The target is acyl carrier protein from Pseudomonadota, possibly a single domain of it.

Target sequence: MKAEQSEVVKIIHDANTQIDFDKLSPEIYLRDIGADSLDMMTILLGLQDKYGIEIPDEAVEKLNSVAAICDFINNT

Starting nanobody, numbered sequentially along the chain: QVQLVESGGGLVQPGRSLRLSCAASGYKGKIDETAWYRQAPGKQRELVASIIGKIFVSYADSVKGRFTISRDNGKNTVYLQMNSLKPEDTAVYYCNVDDTPYWGQGTQVTVSS

Predicted structure:
């Protein structure tokens, strides 16, 4: 399974998040550029739907950036 | 009210290049995503390229390595550099911002041997 960063960013965009996409880079924490807890939940649901995966509760806190999300999906 | 103006199309021979421009006006707030679509006669409009933020780009397989989307920093102008043009690239090209239902007139690209 190969998740590209642009695919993950599209999911984040479609989650109707409050983040500043001009500040977005692969390593920046989404919460540091405006994501709140509802945004993060909506993003996680989108990831599960797109890639057909279930994200365990213990992994949720690790999914804090585009790069971390891609790494998680690509190692599952 | 959002207005989108595409420009830069034309009639060119195969193997040549064109650069399309997309200018958006009347948009309140920041534009996060800009995408280029194309529609050939008798076909559905298809996504060609997109950019989200400043650095996250995506391309249709048919144009990868030949087309480049880019955004002008500090401006609401997005470009599509189209290299190595082929007859199958012939279409009206449209831009769209943030998946809104607003479309411009498009710009015709015709690649003819």
């Amino acid at each position: 399974m190969k998740a590209e960063q642009s695919e993950v960013v599209k999911i984040i965009h479609d989650a109707n998040t409050q983040i500043d996409f001009d500040k977005l880079s692969p390593e920046i924490y989404l919460r540091d550029i405006g994501a709140d807890s509802l945004d993060m939940m909506t993003i996680l649901l989108g990831l599960q739907d797109k890639y057909g995966i279930e994200i365990p509760d213990e992994a949720v806190e690790k999914l804090n950036s585009v790069a971390a999300i891609c790494d998680f999906i690509n190692n599952t | 009210q959002v207005q989108l103006v595409e420009s830069g199309g034309g009639l060119v021979q195969p193997g040549r290049s064109l650069r399309l421009s997309c200018a958006a006006s009347g948009y309140k707030g920041k534009i996060d995503e800009t995408a280029w679509y194309r529609q050939a006669p008798g076909k559905q409009r298809e996504l060609v390229a997109s950019i989200i933020g400043k650095i996250f780009v995506s391309y249709a397989d048919s144009v990868k390595g030949r087309f480049t989307i880019s955004r002008d920093n500090g401006k609401n102008t997005v470009y599509l550099q189209m290299n190595s043009l082929k007859p199958e690239d012939t279409a009206v090209y449209y831009c769209n911002v943030d998946d809104t239902p607003y479309w411009g007139q498009g710009t015709q690209v015709t690649v003819s041997s």

All structures and binding outcomes here are computed predictions, and none comes from an experiment.

## Mutant 1: position 56

Replacing the binder's Phe56 with Asn is predicted to destabilize the complex greatly. In the starting design, this CDR2 ring rests against the target's helical Val9 and the loop residues Leu24, Ser25 and Pro26. Asn reaches only Val9, so a small polar side chain probably leaves this largely nonpolar patch uncovered. The starting design remains the running best.

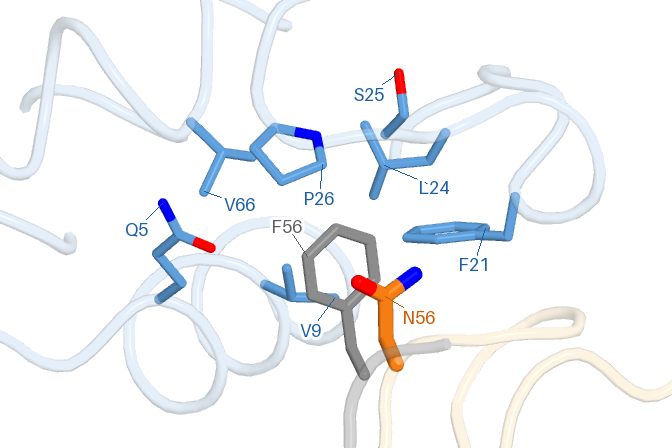
Phe56 to Asn near the target's Val9, Leu24, Ser25 and Pro26, with the old side chain in gray, the new one in orange and target residues in blue. Each close-up shows one of several predicted models, with close polar atoms joined by dashes; only those that persist from model to model count as bonds in the text.

## Mutant 2: positions 33, 52, 57 and 58

The binder's Glu33 to Gln, Ile52 to Leu, Val57 to Ile and Ser58 to Gln are together predicted to be deleterious. In CDR1, Glu33 lies against the target's Lys10 and His13 and forms a salt bridge with the lysine, whereas Gln keeps just a hydrogen bond to Lys10. Leu52 retains the isoleucine's contacts with the target's Val9, Lys10 and Phe21 and adds His13. Gln58 moves closer to the target's Ser6, which position 57 still only grazes. The lost charge pair may outweigh these gains, but the replacements are not tested separately.

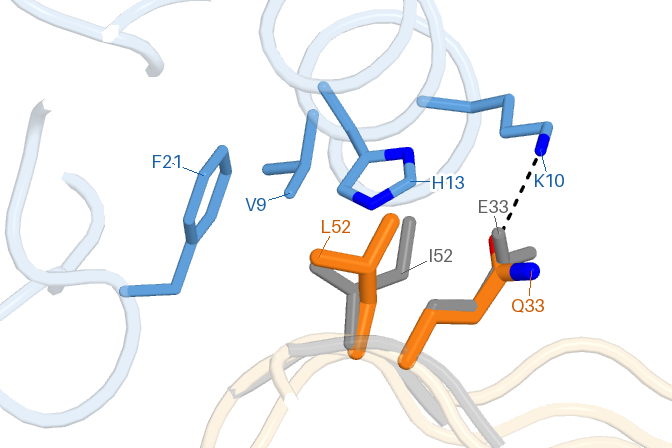
Ile52 to Leu and Glu33 to Gln, with the target's Val9, Lys10, His13 and Phe21.

## Mutant 3: position 56

With Gln in place of the binder's Phe56, the prediction is a less stable complex. Gln leaves the ring's patch and merely brushes the target's Ser6, and the pose shifts. The binder's Asp32 and Ile52 pick up the target's His13, while its Lys30 loses salt bridges to the target's Asp20 and Asp22. The ring therefore seems to help position the whole nanobody.

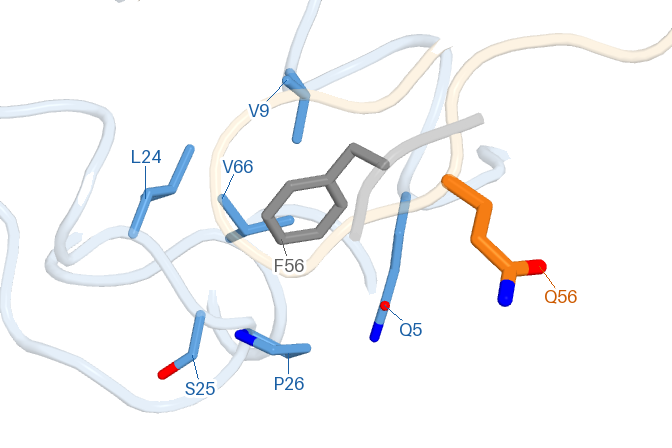
Phe56 to Gln, with the target's Gln5, Val9, Leu24, Ser25 and Pro26.

## Mutant 4: position 33

Shortening the binder's Glu33 to Asp is predicted to be deleterious. Asp keeps the salt bridge to the target's Lys10 and the contact with His13, and still sits near the like-charged Asp14, but it no longer nestles against the lysine. The binder's Asp32 also comes near the target's Asp22. Charge alone appears insufficient here, and the glutamate's extra methylene may supply useful packing.

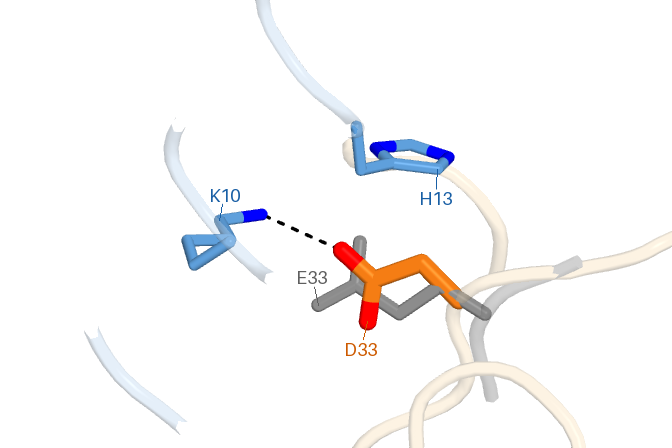
Glu33 to Asp beside the target's Lys10 and His13.

## Mutant 5: positions 32, 57, 58 and 99

Combining the binder's Asp32 to Gln, Val57 to Pro, Ser58 to Ala and Asp99 to Gln is predicted to destabilize the complex severely. Gln32 stays against the target's Phe21, Pro57 gains a backbone hydrogen bond with the target's Ser6, and position 58 remains peripheral. In CDR3, Gln99 gives up the aspartate's salt bridge to the target's Lys10, and the binder's Asp98 loses its hydrogen bond to the target's His13. A weaker hold on this helix is a plausible cause, though no single replacement can be blamed.

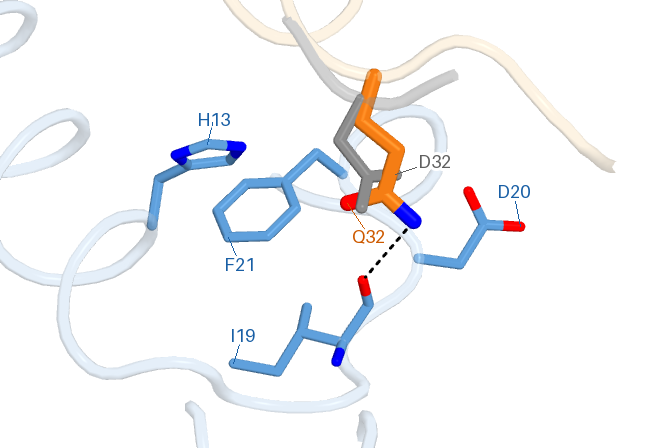
Asp32 to Gln, with the target's His13, Ile19, Asp20 and Phe21.

## Mutant 6: positions 33, 52, 55 and 98

The binder's Glu33 to Gln, Ile52 to Glu, Ile55 to Leu and Asp98 to Asn are jointly predicted to be highly deleterious. The mutant cannot be placed reliably on the target, so its contacts are unknown. It removes acids facing the target's Lys10 and His13 and puts a charge where Ile52 met the greasy Val9 and Phe21, either of which could be costly.

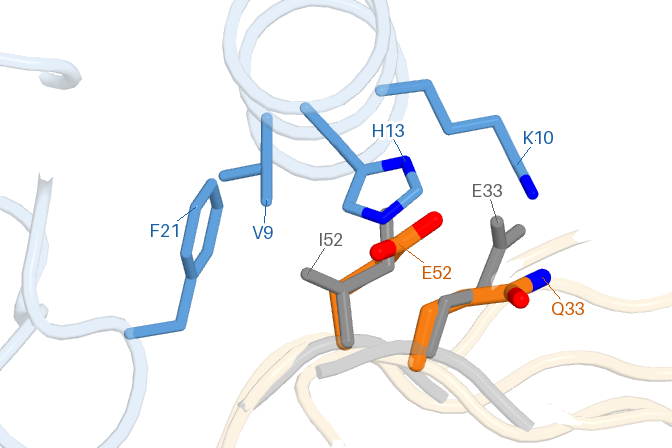
Ile52 to Glu and Glu33 to Gln, shown with the target's Val9, Lys10, His13 and Phe21.

## Mutant 7: positions 29, 32, 52 and 54

A large destabilization is predicted when the binder takes Gly29 to Tyr, Asp32 to Tyr, Ile52 to Phe and Lys54 to Pro. No trustworthy binding mode emerges. Asp32 and Ile52 both adjoin the target's Phe21 in the running best, so rings at these positions might crowd it. Proline also restricts the CDR2 backbone and removes the lysine that met the target's Asp22.

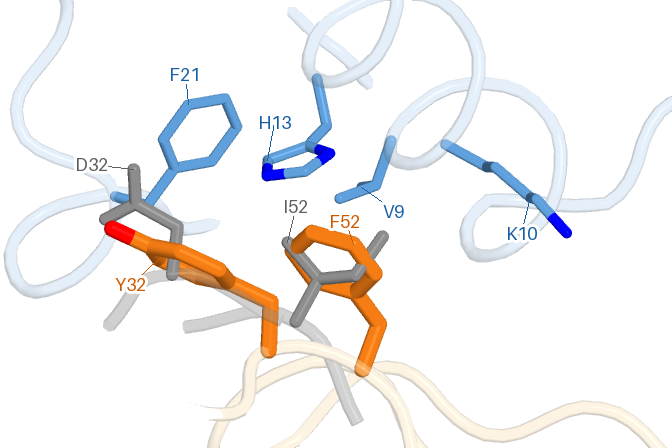
Ile52 to Phe and Asp32 to Tyr, with the target's Val9, Lys10, His13 and Phe21.

## Mutant 8: position 99

Changing the binder's Asp99 to Tyr is predicted to destabilize the complex. The salt bridge to the target's Lys10 gives way to a glancing contact with His13, and the binder's Glu33 stops leaning on that lysine. Removing an acid from beside the target's Asp14 should ease repulsion, but the pairing with Lys10 appears to matter more.

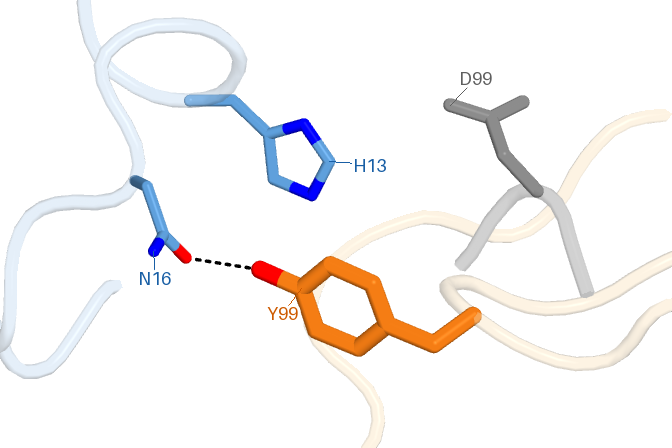
Asp99 to Tyr near the target's His13 and Asn16, with the old binder laid onto the new pose.

## Mutant 9: positions 30, 52, 55 and 57

The binder's Lys30 to Arg, Ile52 to Phe, Ile55 to Asp and Val57 to Thr are predicted to be very deleterious as a set. The pose is too uncertain for contacts to be read. Phe52 may be too bulky for the space by the target's Val9 and Phe21, and Asp55 brings a charge to the edge of the target's Leu24–Pro26 loop, but both explanations are conjecture.

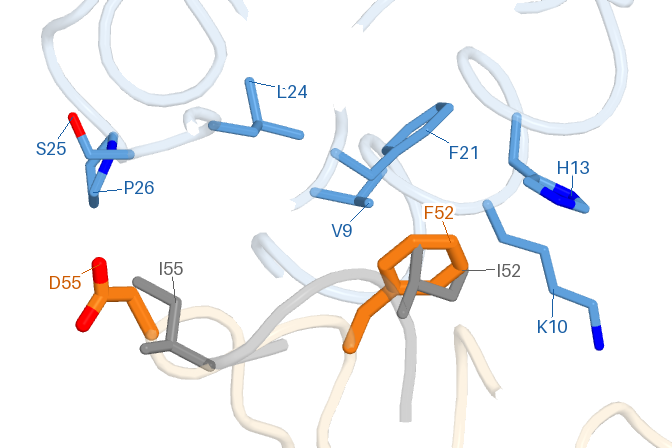
Ile52 to Phe and Ile55 to Asp, with the target's Val9, Phe21, Leu24, Ser25 and Pro26.

## Mutant 10: positions 30, 33, 54 and 101

Together, the binder's Lys30 to Arg, Glu33 to Leu, Lys54 to Arg and Pro101 to Asp are predicted to stabilize the complex. Arg30 trades the lysine's salt bridges with the target's Asp20 and Asp22 for a hydrogen bond to the backbone of Ile19. Arg54 stays against the target's Asp22 and adds a hydrogen bond to its backbone. Leu33 covers the target's Lys10 and His13, giving up a salt bridge but also removing an acid from near Asp14. Position 101 makes no lasting contact before or after.

Nonpolar packing and arginine's ability to donate several hydrogen bonds may both contribute, though their shares are unknown. This mutant becomes the running best, with all four replacements carried forward.

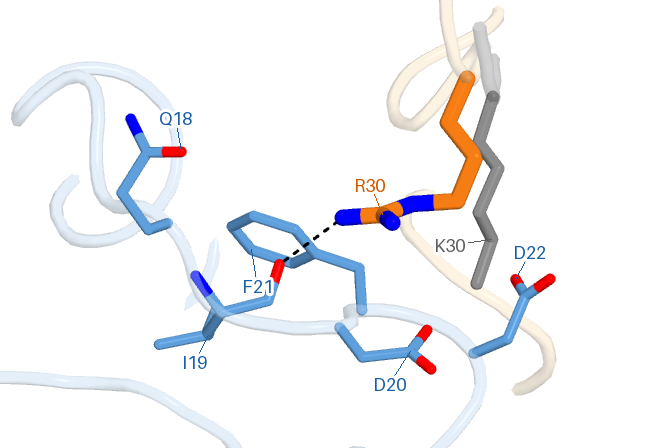
Lys30 to Arg alongside the target's Gln18, Ile19, Asp20, Phe21 and Asp22.

## Mutant 11: position 99

Lengthening the binder's Asp99 to Glu is predicted to be neutral. Glu preserves the salt bridge with the target's Lys10 and is likewise close to Asp14. The binder's Ile55 loses touch with the target's Ser25, and its Asp98 loses the hydrogen bond to His13, at no evident net cost. Either acid seems to serve, and the running best keeps Asp.

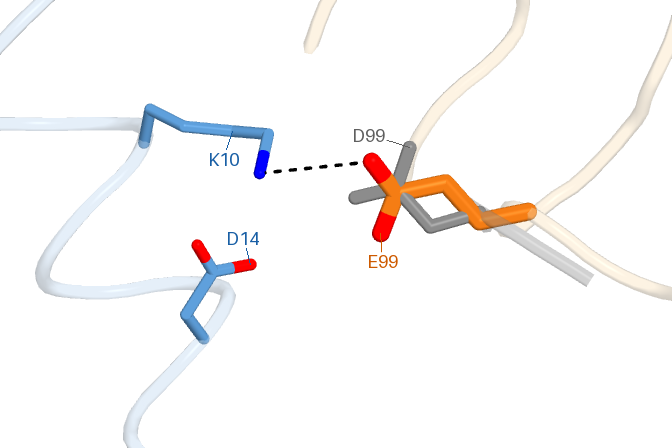
Asp99 to Glu, with the target's Lys10 and Asp14.

## Mutant 12: position 33

The binder's Leu33 to Ile is predicted to be deleterious. Both isomers contact the target's Lys10 and His13, so the local contacts do not explain the difference. Elsewhere, the binder's Asp32 gains contact with His13, while its Arg54 and Asp98 lose their hydrogen bonds to the target. Branching nearer the backbone may nudge the binder out of its preferred fit.

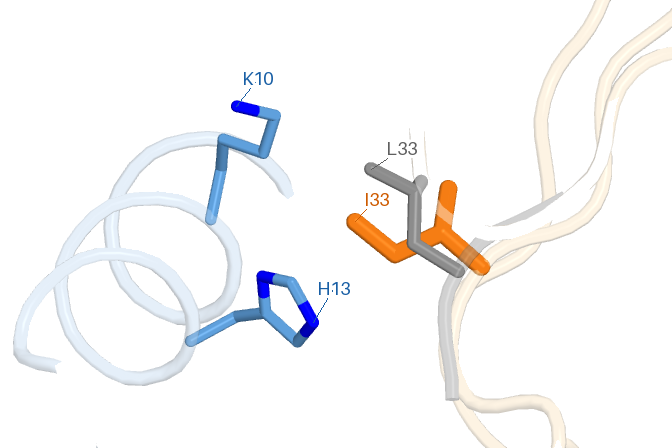
Leu33 to Ile beside the target's Lys10 and His13.

## Mutant 13: positions 34, 52, 55 and 57

Introducing Thr34 to Ile, Ile52 to Phe, Ile55 to Pro and Val57 to Thr into the binder is predicted to destabilize the complex sharply. The model finds no dependable pose. Proline replaces a residue that now rests on the target's Ser25 and could distort CDR2 just before Phe56. Every mutant carrying Phe52 has lacked a reliable pose, which casts suspicion on that ring without isolating it.

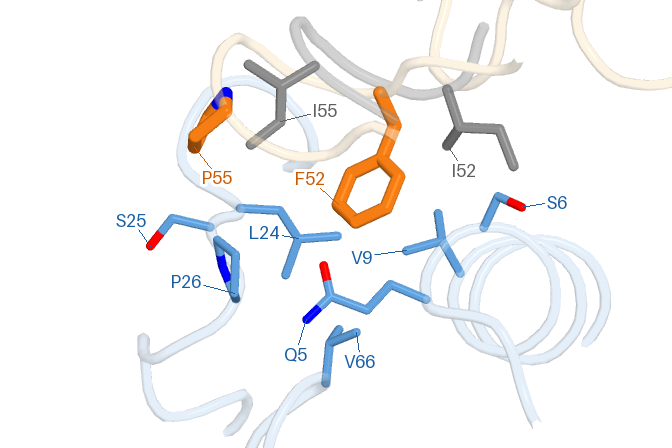
Ile52 to Phe and Ile55 to Pro, with the target's Gln5, Ser6, Val9, Leu24, Ser25 and Pro26.

## Mutant 14: position 56

Met in place of the binder's Phe56 is predicted to be strongly deleterious. In the running best the ring spans the target's Gln5, Val9, Leu24, Ser25 and Pro26, and Met lets go of Gln5 and Ser25. Since Asn, Gln and the nonpolar Met all fall short, the patch probably needs the breadth and rigidity of a ring as well as hydrophobicity.

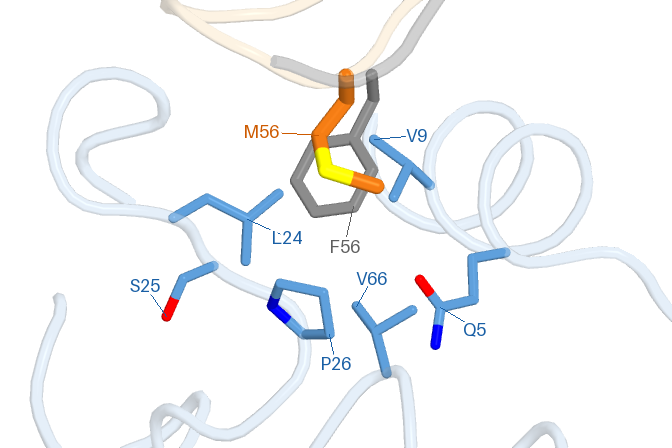
Phe56 to Met, with the target's Gln5, Val9, Leu24, Ser25 and Pro26.

## Mutant 15: position 99

Exchanging the binder's Asp99 for His is predicted to destabilize the complex. His lies against the target's Lys10 but forms no salt bridge, and the binder's Arg54 loses its hydrogen bond to the backbone of the target's Asp22. Taken with the Tyr and Glu results, this suggests that negative charge is what counts at position 99.

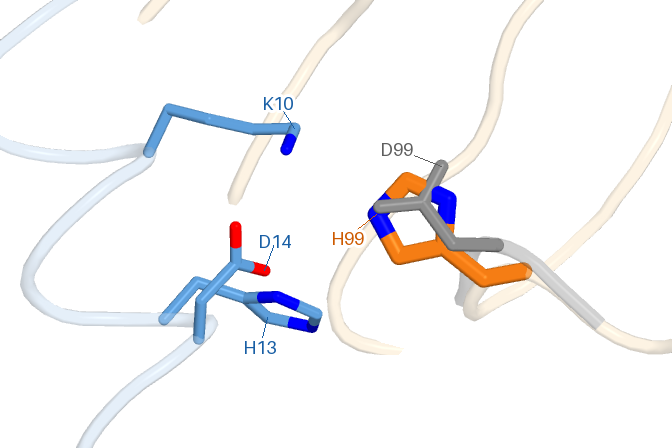
Asp99 to His near the target's Lys10, His13 and Asp14.

## Mutant 16: positions 30, 32, 54 and 58

The binder's Arg30 to Trp, Asp32 to Glu, Arg54 to Ser and Ser58 to Asn are predicted to be severely deleterious in combination. Trp30 has no persistent contact, and Ser54 only skims the target's Phe21 and Asp22, so both arginines' backbone hydrogen bonds vanish. Positions 32 and 58 contact the target much as before. The binder's Lys75 picks up a salt bridge with the target's Asp22, but its Ile55 and Asp98 lose contacts. Withdrawing positive side chains from this acidic stretch is a likely, though unproven, cause.

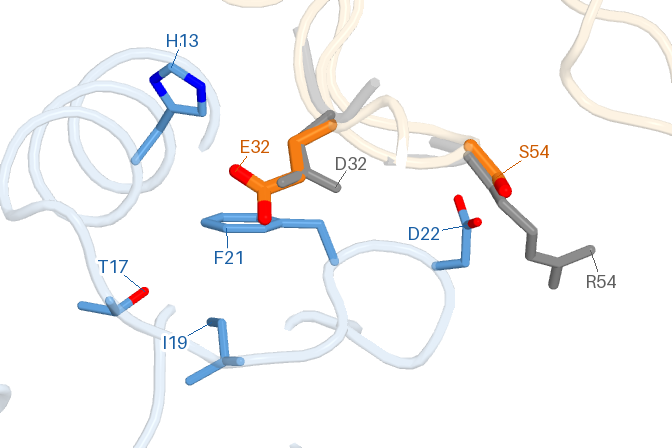
Asp32 to Glu and Arg54 to Ser, with the target's His13, Ile19, Phe21 and Asp22.

## Mutant 17: position 98

Extending the binder's Asp98 to Glu is predicted to be beneficial. Glu keeps the hydrogen bond to the target's His13 and now also lies against that residue, probably thanks to its longer reach. The gain comes despite the binder's Asp32 approaching the target's like-charged Asp22. The replacement is carried forward.

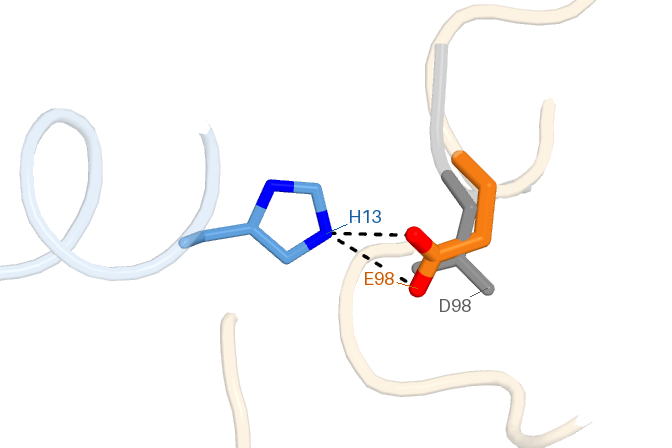
Asp98 to Glu beside the target's His13.

## What the predictions favor

The best design overall is mutant 17, which differs from the start by Lys30 to Arg, Glu33 to Leu, Lys54 to Arg, Asp98 to Glu and Pro101 to Asp. Its modelled interface is confident, and it is predicted to form a far more stable complex than the starting nanobody.

Final sequence: QVQLVESGGGLVQPGRSLRLSCAASGYKGRIDLTAWYRQAPGKQRELVASIIGRIFVSYADSVKGRFTISRDNGKNTVYLQMNSLKPEDTAVYYCNVEDTDYWGQGTQVTVSS

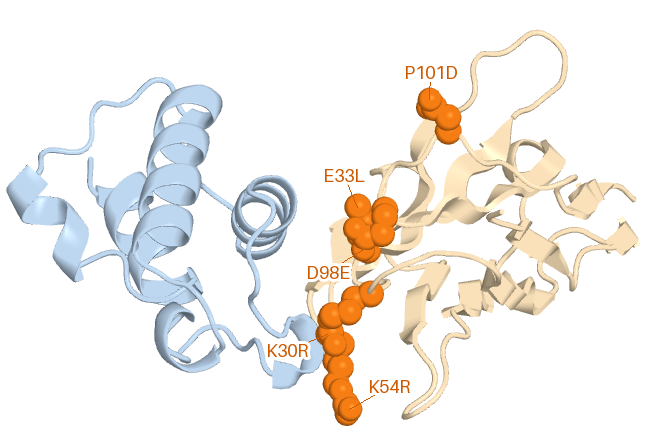
The whole final complex, with the target in pale blue, the binder in pale orange and side chains that differ from the start as orange spheres.

On the target's nonpolar patch around Val9, Leu24 and Pro26, the predictions favor the aromatic ring of binder Phe56. Next to it, they support keeping Ile52 against the target's Val9, Lys10 and Phe21, although that position is only ever changed alongside others.

Along the target's Lys10 and His13, they favor Leu over Ile at binder position 33, an acid at 99 to pair with the lysine, and Glu at 98 to reach the histidine. The target's acidic Asp20 and Asp22 appear to suit long, positive side chains: in the final model, binder Arg30 forms salt bridges with both, and Arg54 rests against Asp22.

The clearest things to avoid in the binder are polar or flexible substitutes for Phe56, shortened or β-branched side chains at 33, and loss of the charge at 99. On the weaker evidence of combined replacements, the predictions also disfavor bulk or charge at 52, prolines in CDR2, and removal of the basic residues at 30 and 54.